# Minibinder variants against an *Anaeromyxobacter* SCP2 domain-containing protein

The target is an SCP2 domain-containing protein from *Anaeromyxobacter*.

Target sequence: MSTASYEALKKFFETSAAARKATRPLHDAAEVALQLDGGPAHFKVEGGKAQVHEGPAVNPDFTLHLPDGAVKRITSLPSDDVGEFGVEFFKLVLEKDPALKARVKIDAPTGQLLSHGYLSVLAQGGMKVTWWLLKNGVKNPKAAIDRLRHG

Starting binder sequence: SAKDLEDMSKKELREYSDDAVDAYEDLVEELGDDEDGKEIISEAFFLVIFIDIGVEELIREKDEQ

Modelled complex:
Amino acid sequence: MSTASYEALKKFFETSAAARKATRPLHDAAEVALQLDGGPAHFKVEGGKAQVHEGPAVNPDFTLHLPDGAVKRITSLPSDDVGEFGVEFFKLVLEKDPALKARVKIDAPTGQLLSHGYLSVLAQGGMKVTWWLLKNGVKNPKAAIDRLRHG
Amino acid sequence: SAKDLEDMSKKELREYSDDAVDAYEDLVEELGDDEDGKEIISEAFFLVIFIDIGVEELIREKDEQ
């Protein structure tokens, strides 16, 4: 079960400055399912701190599907800026190569996401994702949404 | 030539965000009952939230000038 990707994500969420900063607003009940190439893992908040463990989530807010290539790109990004991680994540969502393609599924109602603090997490990203879209020639937001359909 | 972010008016930024929400709603209407569509809808939801946050930040910067 323990794989390089699992260990890298565990180290990233438990020790990186970006992860500590991003996850600070999260409620103790916040939980994210991590579907990795090596098997299920999950993120949760314990004692106010982000933790990653092996095994499926019990009550996930959402699910991240992260192949080994996506994990490497996220955990190797030389940045402490939540917005740069947001950009990297959406680059991976738009990837065509299944060895790199990230996917997301929301599991909980919107009200639960809000009460668990995810809006505050995303707000730390600022305008970086919007800036990236505009710089990459996505002048029409419909086109941005349409790129998600089949990458 | 492409319009620079600094050149977009507050109205244009709001329209960008509103158009993203409209596209998201159209996507939900098209794919909402499809199991294969749930991930696409979820990804679009997060993208729209990031766009709204970024647009609001850019609007605040213009108000501070």

All structures and binding effects described here are computed, and none has been measured.

## 1. F45H

F45H is predicted to destabilize the complex, so the starting design remains the reference. Binder F45, in helix 3, rests against target I106, and histidine keeps that contact. Elsewhere, binder I53 gains target L119 while binder E39 loses target V104. A smaller, more polar ring is probably a poorer partner for this hydrophobic surface.

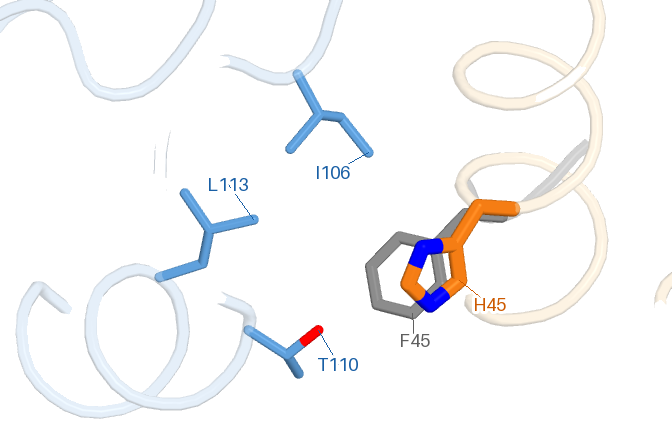
F45H near target I106, T110 and L113, with the old side chain in gray, the new one in orange and target residues in blue. Dashes in these pictures mark polar contacts in a single prediction; the text follows the consensus of the predictions, so the two can differ.

## 2. L5Y

With L5Y, predicted affinity is essentially unchanged, and the reference keeps leucine. In binder helix 1, both leucine and tyrosine lie against target W131 and L134. The aromatic ring and its hydroxyl find no new partner, which may be why the extra bulk brings nothing.

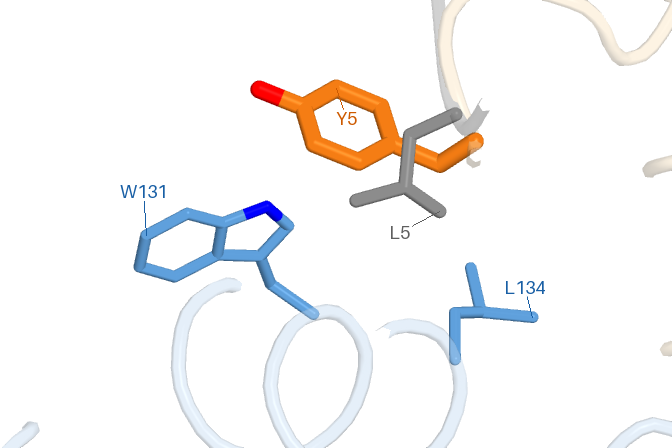
L5Y beside target W131 and L134.

## 3. A2M/E57Q/L58M

A2M/E57Q/L58M is predicted to stabilize the complex and becomes the reference. Binder A2 has no steady contact, whereas M2 reaches target W131. Q57 keeps the glutamate's contact with target M127 and adds hydrogen bonds to the backbone of A123 and M127; an amide can donate to backbone carbonyls, which a carboxylate cannot. L58 touches only target M127, but the longer, flexible M58 also covers T130 and W131.

Binder I53 also gains target L119, and binder A44 loses target I145. Each replacement adds contacts, but since they arrive together, none can be credited alone.

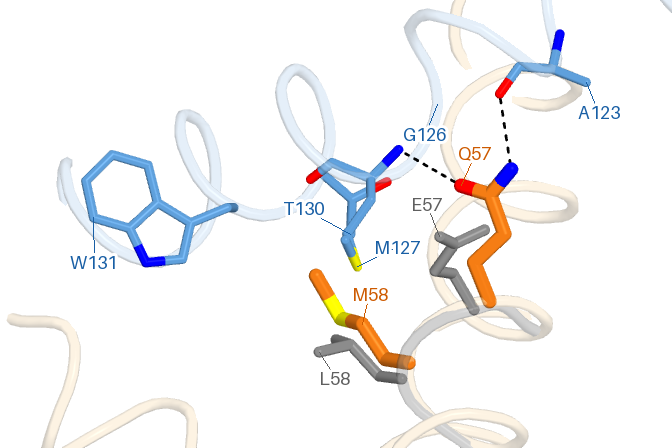
E57Q and L58M with target A123, G126, M127, T130 and W131.

## 4. A20M

Predicted affinity falls with A20M, and alanine stays. Binder A20, in helix 2, sits against target P141, and methionine extends to I145 as well. Binder I51 gains a contact with target T130, but the backbone hydrogen bond from binder F50 to T130 disappears. The larger side chain may shift the way helix 3 is seated, at a cost that outweighs the added packing.

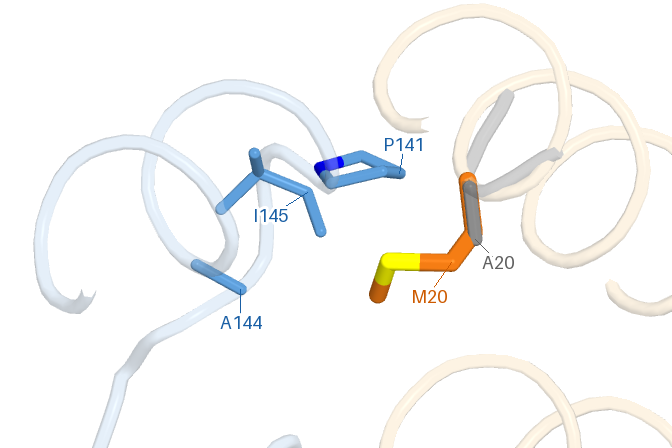
A20M facing target P141, A144 and I145.

## 5. Y16L/I40E/S42G

Y16L/I40E/S42G is predicted to destabilize the complex severely and is not kept. The variant cannot be placed reliably on the target, so only the old contacts can guide us.

Binder Y16 lies against target L134, K139 and P141 and hydrogen-bonds to the V138 backbone. Binder I40 meets target L148 and R149, while binder S42 lies along target V104, K105 and I106 and hydrogen-bonds to the I106 backbone. The replacements remove two hydroxyls, put a charge beside a leucine and introduce a helix-weakening glycine. Any of these could contribute.

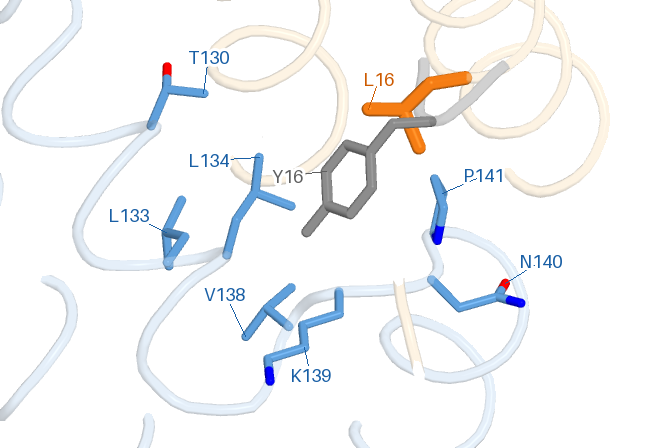
Y16L among target T130, L133, L134, V138, K139, N140 and P141.

## 6. L5F

L5F leaves predicted affinity about where it was, and the reference stands. Binder L5 touches target W131 and L134, whereas phenylalanine retains only W131. Together with the tyrosine variant, this suggests that position 5 tolerates a ring but has little use for one.

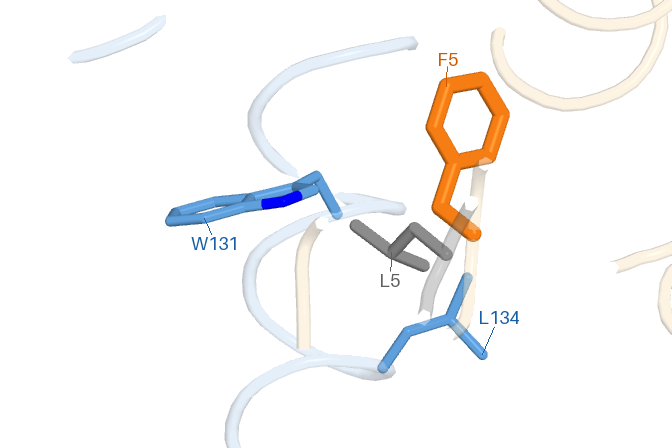
L5F next to target W131 and L134.

## 7. I49S

Predicted affinity rises with I49S, and the serine is carried forward. Both isoleucine and serine at this helix 3 position touch target L122, and the only other change is that binder F46 loses its contact with L122. The contacts do not explain the gain. Relief of crowding is possible, but remains a guess.

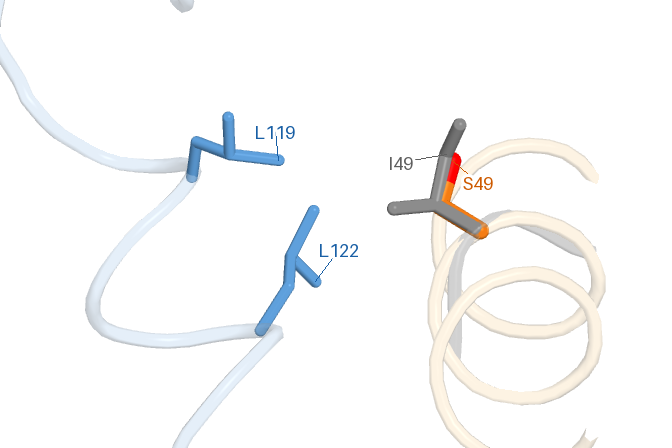
I49S near target L119 and L122.

## 8. D19E

D19E has no appreciable effect on the predicted stability of the complex, so aspartate is retained. Either acid, in binder helix 2, rests against target P141. The extra methylene preserves the charge and reaches nothing new, consistent with a neutral exchange.

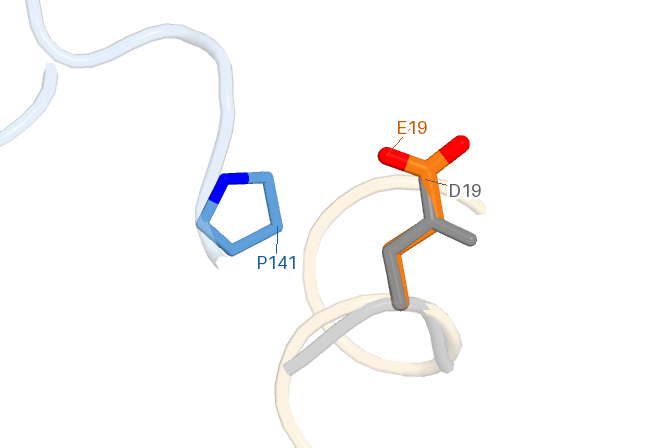
D19E beside target P141.

## 9. L27Y/F46L/I51F

Predicted affinity falls sharply for L27Y/F46L/I51F, which is set aside. No dependable binding arrangement emerges for this variant. In the reference, binder L27 contacts target I145 and R149, binder F46 sits among target F62, V104 and I106, and binder I51 meets target L133.

The variant shrinks a well-surrounded aromatic residue and enlarges two aliphatic ones. A cavity at one site or crowding at the others could be responsible, and the combination cannot tell us which.

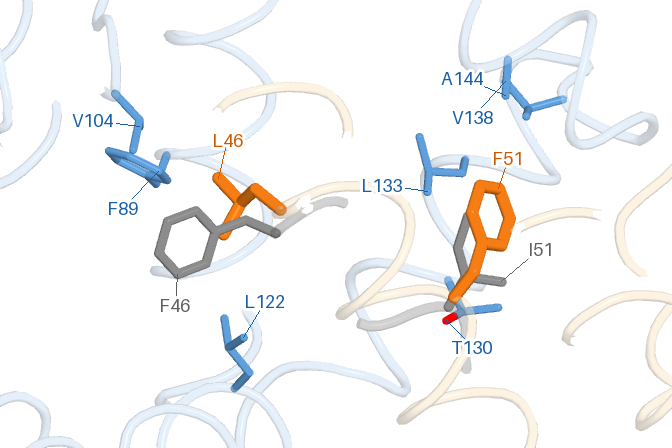
F46L and I51F with target F89, V104, L122, T130, L133, V138 and A144.

## 10. F50V

F50V is predicted to stabilize the complex, giving a new reference. Binder F50 contacts target F90, L122, G125, G126 and V129. Valine gives up the two glycines but keeps the three hydrophobic partners and the backbone hydrogen bond to target T130.

Around it, binder E43 gains a salt bridge with target K101 and binder F46 gains target F90. Binder S49 and I53 lose target L122, and binder L5 loses target L134. My reading is that the ring is too bulky against the glycines, and that valine lets helix 3 settle into a better position.

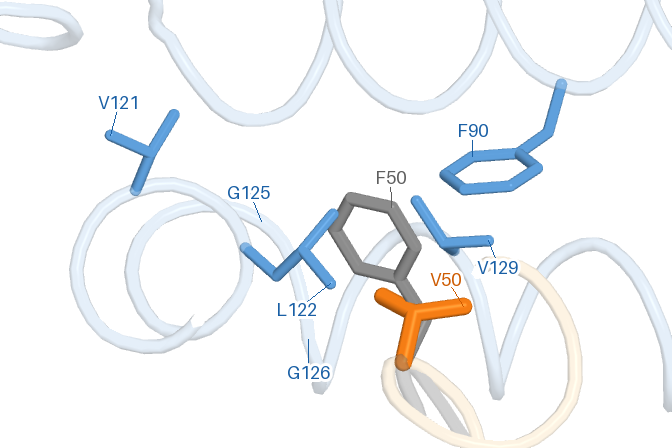
F50V among target F90, V121, L122, G125, G126 and V129.

## 11. D4V

Predicted affinity holds roughly steady with D4V, which is not adopted. Binder D4 touches target W131, and valine adds L134. A nonpolar side chain ought to suit those partners, but this end of helix 1 seems too peripheral for the extra contact to matter.

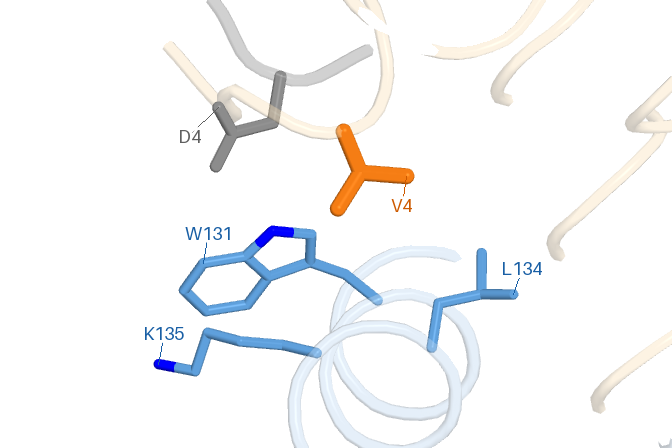
D4V near target W131, L134 and K135.

## 12. D4E

D4E is likewise predicted to be about neutral, and aspartate remains. The binder's glutamate loses the contact with target W131 and forms no lasting substitute. Since neither adding nor removing a contact here makes much difference, position 4 probably contributes little.

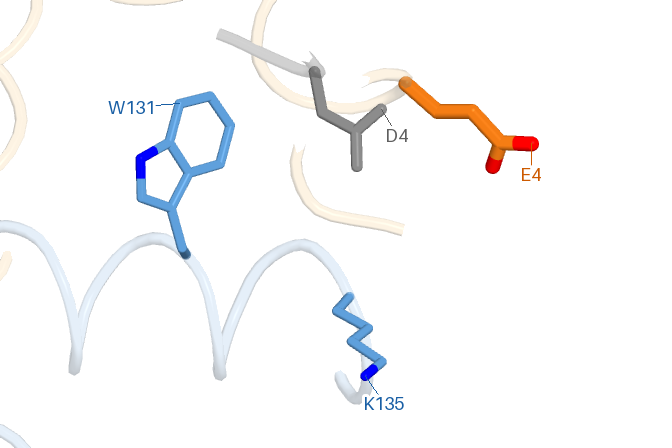
D4E near target W131 and K135.

## 13. L5F/E30Q/S42L

L5F/E30Q/S42L is predicted to destabilize the complex greatly, and the reference is unchanged. The variant's position on the target is too uncertain to read contacts from. Binder L5 only grazes target W131 in the reference, and L5F alone was neutral in an earlier background, so suspicion falls on the other two replacements.

E30Q removes the charge behind the salt bridge with target R149. S42L puts a bulky side chain, lacking a hydroxyl, where serine fits against target V104 to I106 and hydrogen-bonds to the backbone. Their separate effects remain unresolved.

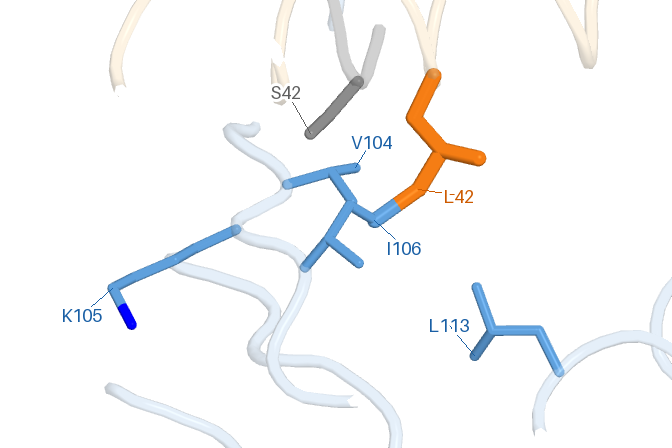
S42L against target V104, K105, I106 and L113.

## 14. I40V

I40V makes little difference to predicted affinity, so isoleucine stays. Binder I40 now contacts only target L148, and valine touches both L148 and R149. Either branched hydrophobic side chain appears adequate for this spot.

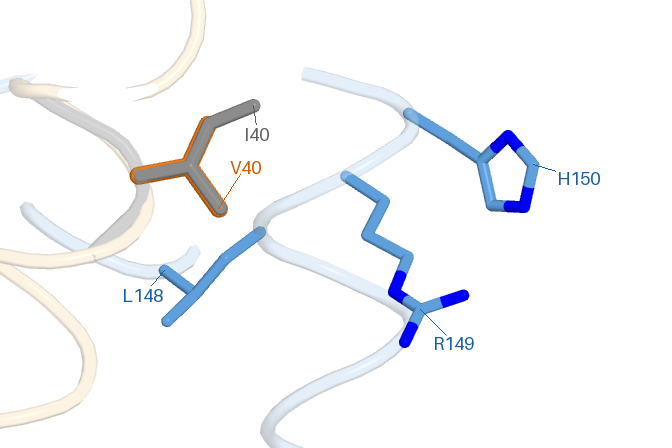
I40V beside target L148, R149 and H150.

## 15. E43R

With E43R, predicted affinity falls steeply, and glutamate is kept. Binder E43 lies against target V93, R103, V104 and L148, forms a salt bridge with K101 and hydrogen-bonds to the V104 backbone.

Arginine retains the hydrophobic neighbors, but it brings a positive charge close to target K101 and moves the hydrogen bond to the L148 backbone. Both it and binder E39 lose contact with target R103. Turning attraction into repulsion in this basic region is the likely cause.

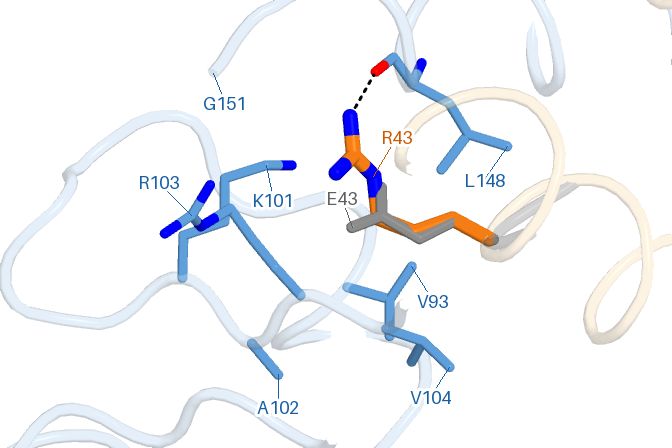
E43R with target V93, K101, A102, R103, V104, L148 and G151.

## 16. V50L

V50L is predicted to destabilize the complex, leaving valine in the reference. Leucine keeps the valine's contacts and reaches target G125 and G126, as phenylalanine did. Binder E43 loses its salt bridge to target K101 and its contact with R103, and binder F46 loses target F90.

Binder L5, E39 and I53 regain target L134, V104 and L122, respectively, evidently without compensating. This largely reverses the changes seen with F50V and supports the idea that larger side chains here hold helix 3 in a less favorable position.

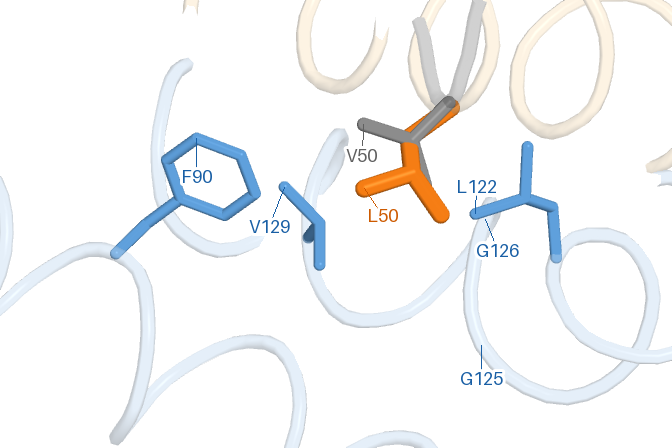
V50L among target F90, L122, G125, G126 and V129.

## 17. D4I/A20V/F45I

A large fall in predicted affinity accompanies D4I/A20V/F45I, and it is not carried forward. The prediction yields no trustworthy complex. In the reference, binder D4 touches target W131, A20 touches target P141, and F45 covers target I106 and T110.

Position 4 has been tolerant, whereas enlarging A20 and substituting F45 have each been unfavorable. Those two sites are the likelier sources, and three new β-branched residues may also weaken the helices, but no single replacement can be blamed.

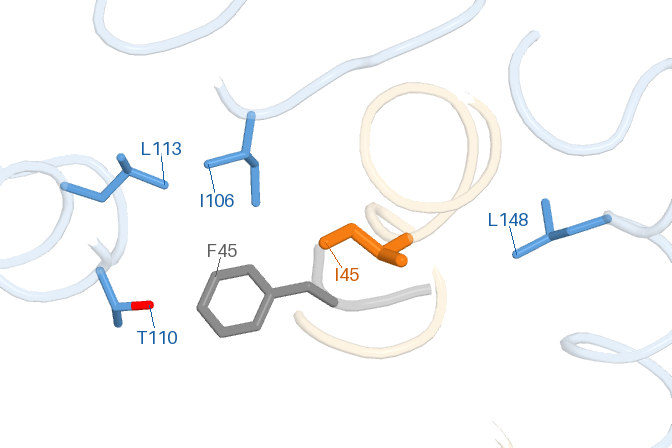
F45I, with the variant laid onto the earlier design's pose, near target I106, T110, L113 and L148.

## 18. F45W

F45W leaves the predicted stability of the complex about the same, and phenylalanine is retained. The binder's tryptophan keeps target I106 and T110 and extends to L113 and L114. The site appears to accept a large, mostly nonpolar ring, although covering more of it brings no clear benefit.

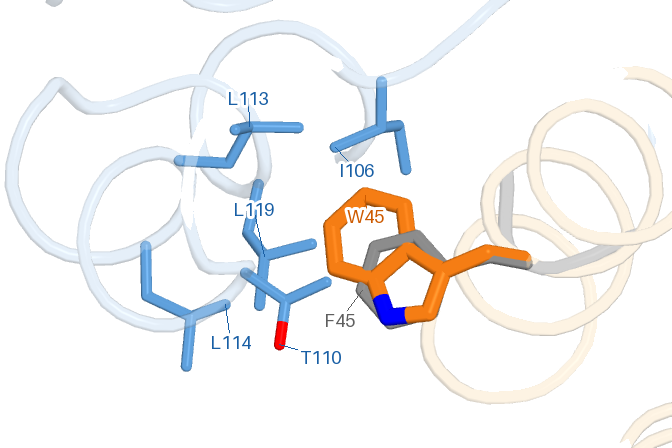
F45W with target I106, T110, L113, L114 and L119.

## The final design

The best design is the reference established by variant 10, carrying A2M/I49S/F50V/E57Q/L58M. Its predicted affinity is far higher than that of the starting binder, and its interface is modelled with confidence.

Final binder sequence: SMKDLEDMSKKELREYSDDAVDAYEDLVEELGDDEDGKEIISEAFFLVSVIDIGVEQMIREKDEQ

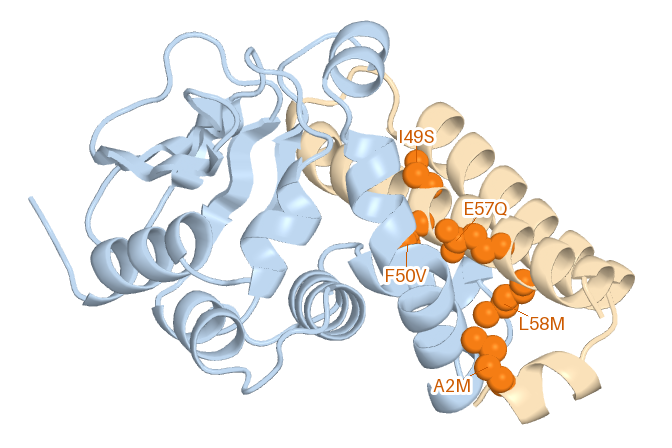
The whole final complex, with the target in pale blue, the binder in pale orange and side chains that differ from the start as orange spheres.

## What this target wants from a binder

The predictions favor a hydrophobic face on binder helix 3, flanked by polar anchors. Binder F46 sits among target F62, F90, V104, I106, L113 and L122, with binder L47, V48, I51 and I53 extending the nonpolar surface. Position 50 does best with compact valine, position 49 prefers serine to isoleucine, and position 45 suits phenylalanine or tryptophan. Binder Q57 and M58 engage the region around target M127, though their benefit is seen only jointly with M2, which has no steady contact in the final model.

Acidic side chains suit the target's basic residues: binder E43 pairs with K101, E39 with R103, and E30 with R149. Only E43 is tested alone. Binder Y16 and S42 hydrogen-bond to the target backbone and seem prudent to keep, although they are replaced only in combinations. Binder positions 4, 5, 19 and 40 tolerate the single replacements tried.

The predictions argue against a positive charge at binder position 43, histidine at 45, and extra bulk at 20 or 50. Against this target they favor side chains of the right size and charge over those that simply touch more of it.